Q: What are the starting sequences?

A: The target is an HTH gntR-type domain-containing protein: MLLPPATPADVMQVKVMNKKEFVTQDLLSKIYQDTTPGPRKLSPERQLAEEYGVSRFTIRQALEKLVSIGVVRIVQGSGAWINEQARNNPLVYNSITEKRFDQIRYRMLSLHKKRPDKAAQQIFGIGEESFIWHFCRLRYVDDAPVQLEISSLPVADFPDLNQQAIEHSIQQYVLGKGLTISHMLTTYRAVSVSREQAVLLGCKKGSPAMHINNRGILEGGRVFEVSDIIDINYTCTYVIPYNRDTLTRRQNQGV

The binder is a nanobody: DVQLVESGGGLVQPGGSLRLSCAASGRPFSGLPMGWFRQAPGKEREFVVAILLDFVFYDAVSLEGRFTISRDNAKNTVYLQINSLRPEDTAVYYCASVFFSLSLSADDPEQWDYWGQGTLVTVSS

In silico complex, binder last:
Amino acid sequence: MLLPPATPADVMQVKVMNKKEFVTQDLLSKIYQDTTPGPRKLSPERQLAEEYGVSRFTIRQALEKLVSIGVVRIVQGSGAWINEQARNNPLVYNSITEKRFDQIRYRMLSLHKKRPDKAAQQIFGIGEESFIWHFCRLRYVDDAPVQLEISSLPVADFPDLNQQAIEHSIQQYVLGKGLTISHMLTTYRAVSVSREQAVLLGCKKGSPAMHINNRGILEGGRVFEVSDIIDINYTCTYVIPYNRDTLTRRQNQGV
Amino acid sequence: DVQLVESGGGLVQPGGSLRLSCAASGRPFSGLPMGWFRQAPGKEREFVVAILLDFVFYDAVSLEGRFTISRDNAKNTVYLQINSLRPEDTAVYYCASVFFSLSLSADDPEQWDYWGQGTLVTVSS
Repeated sequence: MLLPPATPADVMQVKVMNKKEFVTQDLLSKIYQDTTPGPRKLSPERQLAEEYGVSRFTIRQALEKLVSIGVVRIVQGSGAWINEQARNNPLVYNSITEKRFDQIRYRMLSLHKKRPDKAAQQIFGIGEESFIWHFCRLRYVDDAPVQLEISSLPVADFPDLNQQAIEHSIQQYVLGKGLTISHMLTTYRAVSVSREQAVLLGCKKGSPAMHINNRGILEGGRVFEVSDIIDINYTCTYVIPYNRDTLTRRQNQGV
Repeated sequence: DVQLVESGGGLVQPGGSLRLSCAASGRPFSGLPMGWFRQAPGKEREFVVAILLDFVFYDAVSLEGRFTISRDNAKNTVYLQINSLRPEDTAVYYCASVFFSLSLSADDPEQWDYWGQGTLVTVSS
């Protein structure tokens, strides 16, 4: 007799959403479905709590997430308003960006200066005589290692990069230099954890993981950081508006 | 650039012990992957042991407990302690290093960028 797949509790726990996650996703869906023109205000927290059957605290947490991804803004004394841009762009939120600061800890494993190879010279716009920082760190979420990160930054821009910066927020360190971050260019690829990675992450070799290659880009287009990351607990949710023009173009090309 | 210099090789009797040293120069090496490989006459270079950040990786069954790697960051030196030496341990022993990457496989010599010139260990038969 073939055994059935493990129970949802054993294999599919990731399908069971907590109350905050459900409210966040349901509000997001309703915001995207509402085509009423003009500025719109969300119902008061008390009313939302009643409608969803959850605490007001849960509603506040859901609203905090919607603010963090740019869908909602809080106007003091007026309430929560839907950002007019919410329907114009794909929204992506994920297991990395939704963690609170107090859930996250970094441990620096190494920090070195090195000469840039040809790729790094081109990416950072620097010469062979320059130096880049090369560091490795682990990210812990709720005391469990979830990410192994290898990153590079130009030394000339960040001469005082140190363990304290690496074990906190690199983005805050960069902003503290008076630099303005424009965007991240990020590539995702499903991979299996190597033996070496597994030891550092405390998981089994061959476990599923997400390889994340990231470039941090300053206003003006210059790259300030390149990272390679293995994440063993990565999830990502996209909200992608339907685009009829894309469908028509694909039909015309026979795809 | 990282420059690696091995020392401590020589002639030893079977059952003896030897400690090899690998001094790194040119820049601090704390946190760099460090490895030991060996090459017997007429054979390919084979993996012995490595330390990747804080974790040690051994060659498979053939090196059960006889080889120990350690690191002294203050001296920029990594050591290979070899105990219970056997004639088949006769080889040139190489120290290697590389900047850590997600593609690193510790037992693949092609994954290592910096190599010392080696130190000969001869175990008399």

Q: Where do they meet?

A: Everything here, structures and outcomes alike, is computed rather than measured. Numbering is sequential along each chain, not by an antibody scheme. The site spans target strands, carrying Leu109, His112, Leu148 and Ile150, and a helical stretch from Arg195 to Leu200. The binder's CDR1 lies by His112, while CDR2 and CDR3 each reach both strands and helix. The starting design is the first reference.

Q: What does Phe57Asp do in CDR2?

A: Predicted affinity is far lower. The binder's Phe57 rests against Arg195, Glu196 and Val199 on the target helix. Aspartate gives up that broad nonpolar surface and would bring negative charge near Glu196. Either could hurt, but the variant has no reliable pose to judge from.

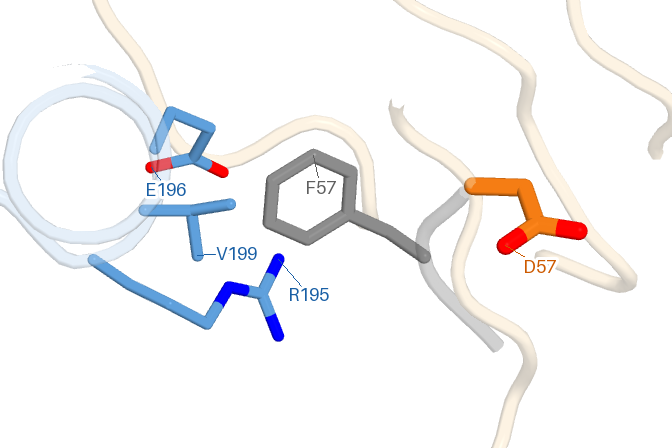
Phe57Asp is overlaid on the reference pose beside target Arg195, Glu196 and Val199, with the old side chain gray, the new one orange and target residues blue. These views use one predicted model apiece and draw its polar contacts as dashes; a bond that most other predictions lack is treated as absent in the text.

Q: And Ala106Leu, in CDR3?

A: It is a better predicted binder and becomes the reference. Leucine keeps alanine's backbone hydrogen bond to target Glu196 and adds side-chain packing against that residue, which plausibly explains the gain. Nearby, binder Phe55 picks up target Leu138 and binder Phe57 picks up Leu200, though some contacts from the binder's Ser30, Leu52 and Leu53 disappear.

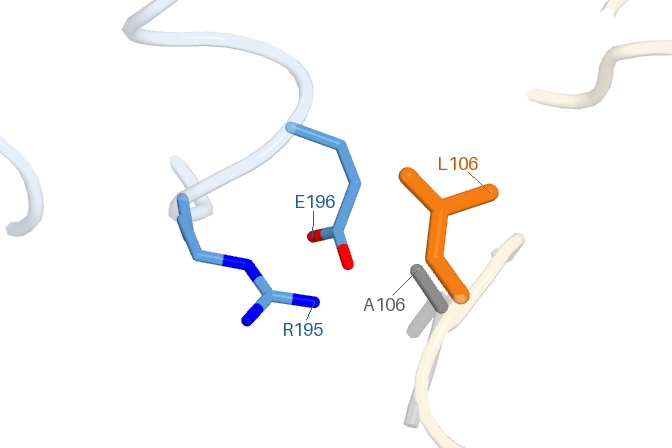
Ala106Leu is shown with target Arg195 and Glu196.

Q: How does Phe55Ile fare?

A: It comes out behind in the prediction. This CDR2 phenylalanine spans the target's Leu138, Val199 and Leu200, whereas isoleucine holds only Val199. Binder Asp54 also loses its salt bridge to target Arg107. Being hydrophobic seems insufficient here without the ring's reach.

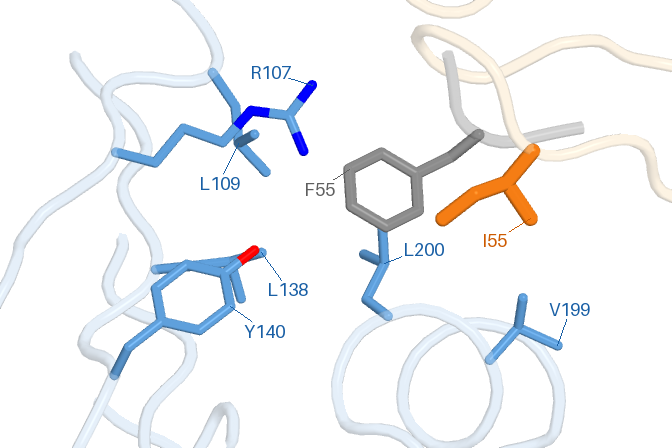
Phe55Ile is shown with target Arg107, Leu109, Leu138, Tyr140, Val199 and Leu200.

Q: What about Phe57Tyr?

A: The variant is predicted to bind far more weakly. Phenylalanine lies against target Glu196, Val199 and Leu200, but tyrosine makes no lasting contact, and binder Phe55 slips off Leu138 and Leu200. The hydroxyl may be too bulky or too polar. Together with the aspartate result, this suggests the spot favors a plain nonpolar ring.

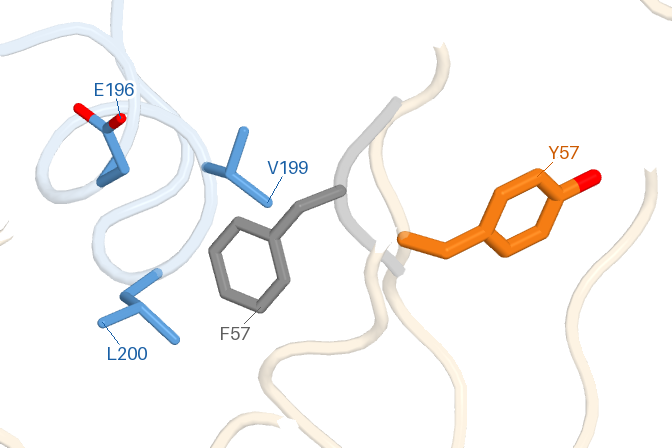
Phe57Tyr is shown with target Glu196, Val199 and Leu200.

Q: What happens with Asp54Ser?

A: It is a much poorer predicted binder. This CDR2 aspartate forms a salt bridge with target Arg107, while the short, neutral serine finds no stable partner. Binder Phe55 also loses target Leu138, and Phe57 loses Leu200, so the charge pair probably helps seat the whole loop.

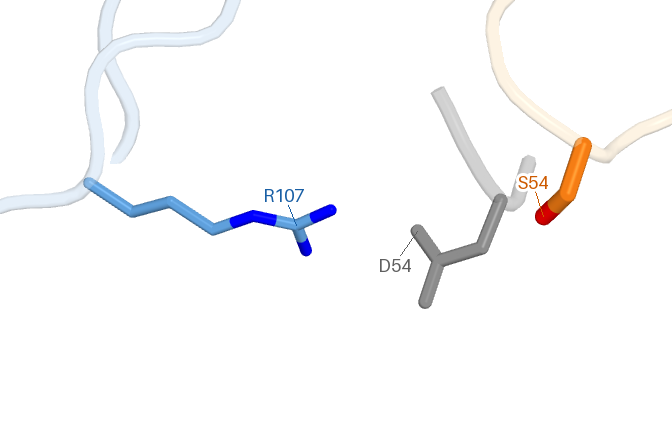
Asp54Ser is shown with target Arg107.

Q: The next step is Gly31Ser + Ser105Lys. What is the result?

A: Predicted affinity is essentially unchanged, so the reference stays. In CDR1, glycine only grazes target Leu109 and Ser110, and serine settles against Ser110. In CDR3, lysine merely brushes target Glu196, as serine does. The opposite charges could pair, but no salt bridge appears.

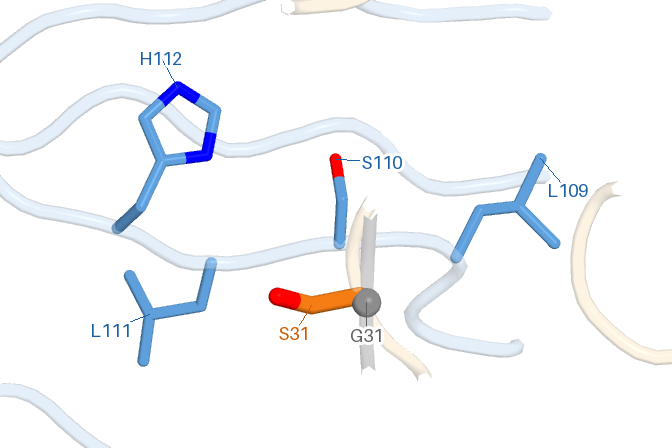
Gly31Ser is shown with target Leu109, Ser110, Leu111 and His112.

Q: And Leu53Tyr + Asp107Trp?

A: The pair comes out about level in the prediction and is not kept. In CDR2, tyrosine retains leucine's contact with target Leu109, reaches Leu200, and both touches and hydrogen-bonds to Ser110. In CDR3, tryptophan gives up aspartate's salt bridge to target Arg195 and hardly meets Glu196. Binder Phe55 and Phe57 also lose some packing. Gains and losses may cancel, but the two changes cannot be separated.

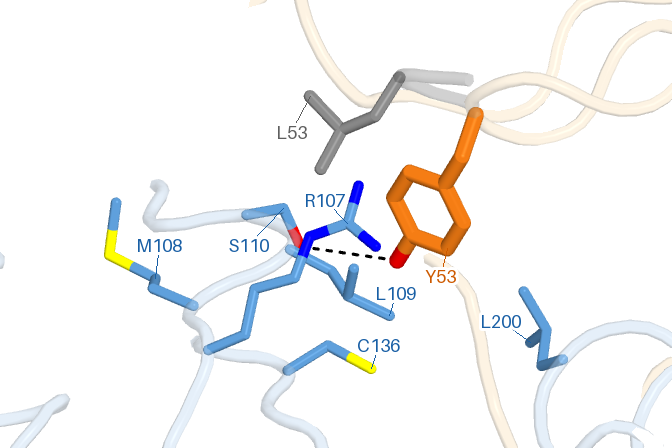
Leu53Tyr is shown with target Arg107, Met108, Leu109, Ser110, Cys136 and Leu200.

Q: What does Phe99Glu do in CDR3?

A: Predicted affinity hardly moves, and the reference stands. Phenylalanine leans on target His112. Glutamate keeps that contact, adds a hydrogen bond to it, and lies along Lys114, forming a salt bridge. The new polar bonds may only repay the cost of stripping water from a charge and losing the ring.

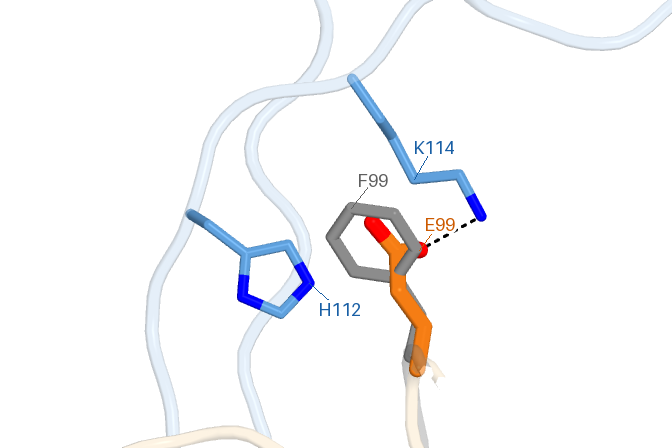
Phe99Glu is shown with target His112 and Lys114.

Q: How about Leu52Ile + Ser101Thr?

A: Together they are predicted to bind more weakly. The CDR2 leucine just skims target Leu109, and isoleucine has no consistent contact. In CDR3, threonine stays as marginal to target Ile150 as serine is. Both new side chains branch close to the backbone and might strain their loops, but the contacts do not really explain the drop.

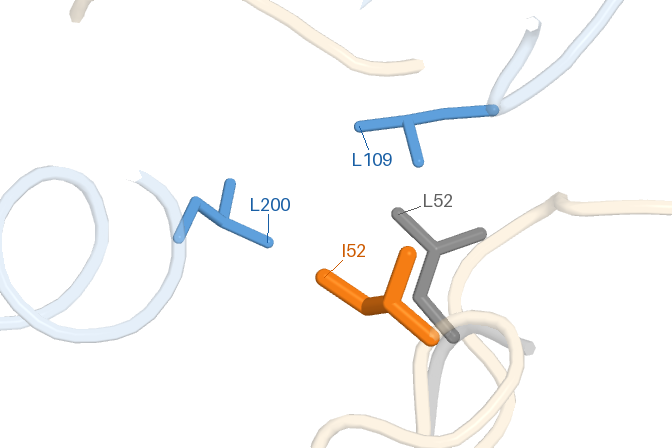
Leu52Ile is shown with target Leu109 and Leu200.

Q: What comes of Leu53Ala + Asp107Arg?

A: Predicted affinity is higher, and both changes enter the reference, joining Ala106Leu. Alanine still touches target Leu109 despite its smaller size. The binder's new Arg107 trades aspartate's salt bridge for packing against target Arg195, which puts two positive charges close together. Binder Tyr58 gains a backbone hydrogen bond to Arg195, and binder Leu52 reaches target Leu200.

Arginines can stack, and these added contacts may outweigh the repulsion. Neither change is tried alone, so the credit belongs to the pair.

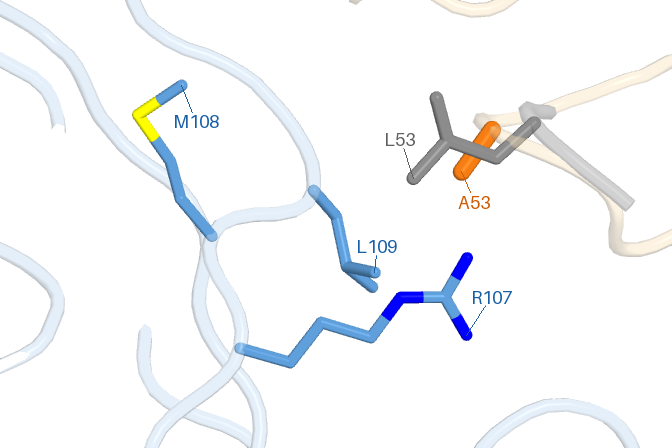
Leu53Ala is shown with target Arg107, Met108 and Leu109.

Q: What about Leu102Phe + Ser105Leu, both in CDR3?

A: This variant falls behind in the prediction. Binder Leu102 nestles among target Leu148, Ile150, Asp228, Ile229 and Ile230, with a backbone hydrogen bond to Gln197. Phenylalanine keeps those neighbors but loses the bond. Leu105 lacks even serine's faint contact with target Glu196, and binder Leu106 loses its backbone bond to that residue. The added bulk may displace the loop, though either change could be responsible.

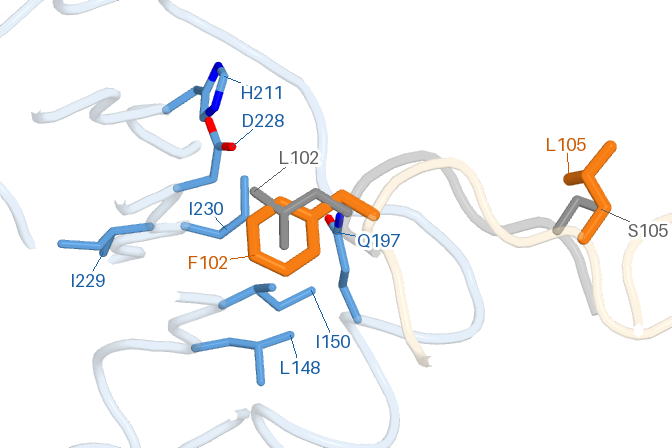
Leu102Phe + Ser105Leu is shown with target Leu148, Ile150, Gln197, His211, Asp228, Ile229 and Ile230.

Q: And Asp59Asn + Phe100Tyr?

A: The result is a poorer predicted binder. In CDR2, asparagine drops aspartate's slight contact with target Arg195. In CDR3, tyrosine preserves phenylalanine's backbone hydrogen bond to target His134 and its contact with Ile150, but leaves Glu196 and Leu200 for Leu109, Ser110 and Cys136. Packing by binder Leu52, Phe55 and Phe57 also thins. The hydroxyl may steer the ring away from the helix, although the lost charge at 59 could matter too.

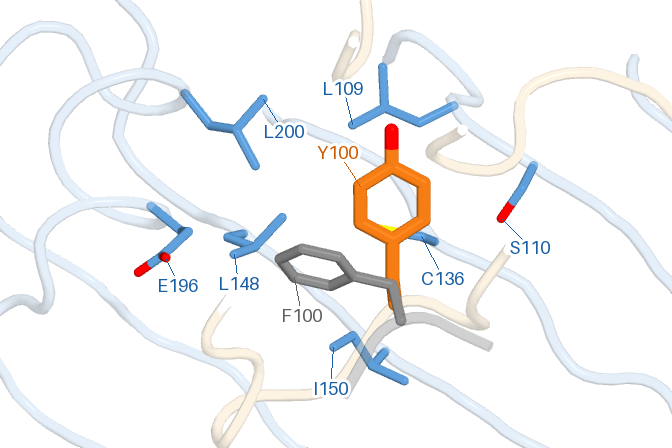
Phe100Tyr is shown with target Leu109, Ser110, Cys136, Leu148, Ile150, Glu196 and Leu200.

Q: How does Tyr58Pro compare?

A: It roughly ties with the reference in the prediction and is not carried forward. This CDR2 residue bonds to target Arg195 through its backbone, and proline keeps that hydrogen bond, presumably through its carbonyl. Binder Leu52 loses target Leu109 at little apparent cost. The tyrosine ring seems dispensable.

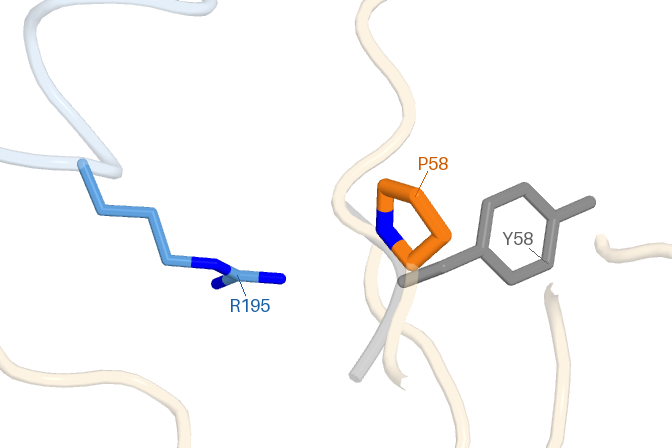
Tyr58Pro is shown with target Arg195.

Q: What happens with Phe99Glu + Leu104Tyr?

A: Predicted affinity is lower. Like phenylalanine, glutamate lies against target His112 and Lys114, and it adds a salt bridge to Lys114 and a hydrogen bond and packing with His134. Tyr104, also in CDR3, is as peripheral to target Glu196 as leucine is, while binder Leu102 loses target Ile229. Since Phe99Glu alone is neutral on the earlier reference, tyrosine is the likelier cause, though the background differs.

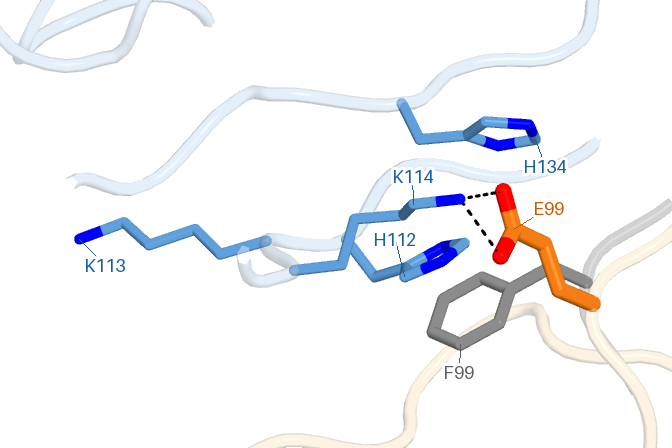
Phe99Glu is shown with target His112, Lys113, Lys114 and His134.

Q: And Gly31Ser by itself?

A: Predicted affinity stays about the same, as does the reference. Glycine lightly brushes target Leu109, Ser110 and His112, and serine again rests on Ser110. That small contact appears to add little.

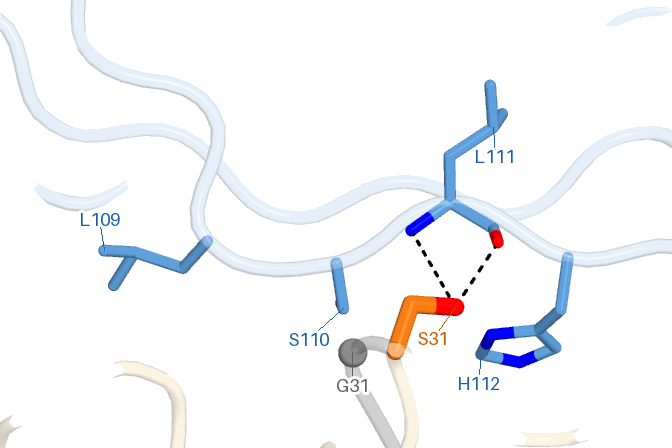
Gly31Ser is shown with target Leu109, Ser110, Leu111 and His112.

Q: Which design is best overall?

A: The one carrying Leu53Ala + Ala106Leu + Asp107Arg. It is a far better predicted binder than the start, and its interface is modelled with confidence.

Its sequence is: DVQLVESGGGLVQPGGSLRLSCAASGRPFSGLPMGWFRQAPGKEREFVVAILADFVFYDAVSLEGRFTISRDNAKNTVYLQINSLRPEDTAVYYCASVFFSLSLSLRDPEQWDYWGQGTLVTVSS

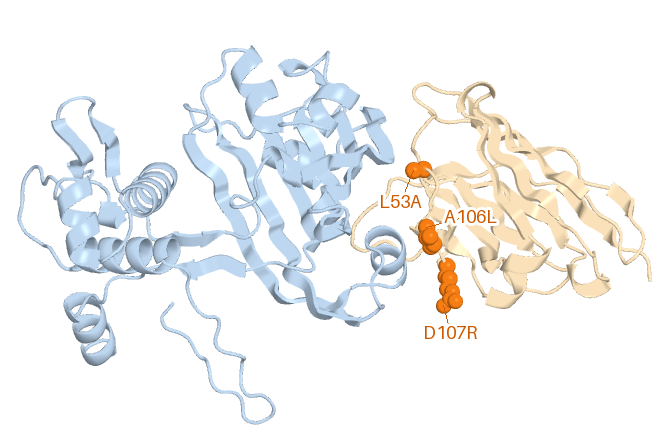
The whole final complex is shown with the target pale blue, the binder pale orange and the side chains that differ from the start as orange spheres.

Q: What does this target want from a binder?

A: In CDR2, the predictions favor an acidic residue at 54 facing target Arg107, and phenylalanines at 55 and 57 covering the nonpolar patch around target Val199 and Leu200. In CDR3, they favor leucine at 106 against target Glu196. They also support keeping Phe100 and Leu102 by target Ile150, with their backbone hydrogen bonds, although changes there are only tried in pairs. Alanine at 53 and arginine at 107 are favored together.

Binder positions 31, 58 and 99 tolerate the substitutions tried, and extra polar bonds there or in the Tyr53 variant bring no net predicted gain. The things to avoid are losing the charge at 54, losing the ring at 55, placing a polar group at 57 and, less certainly, adding bulk at 100, 102 or 104.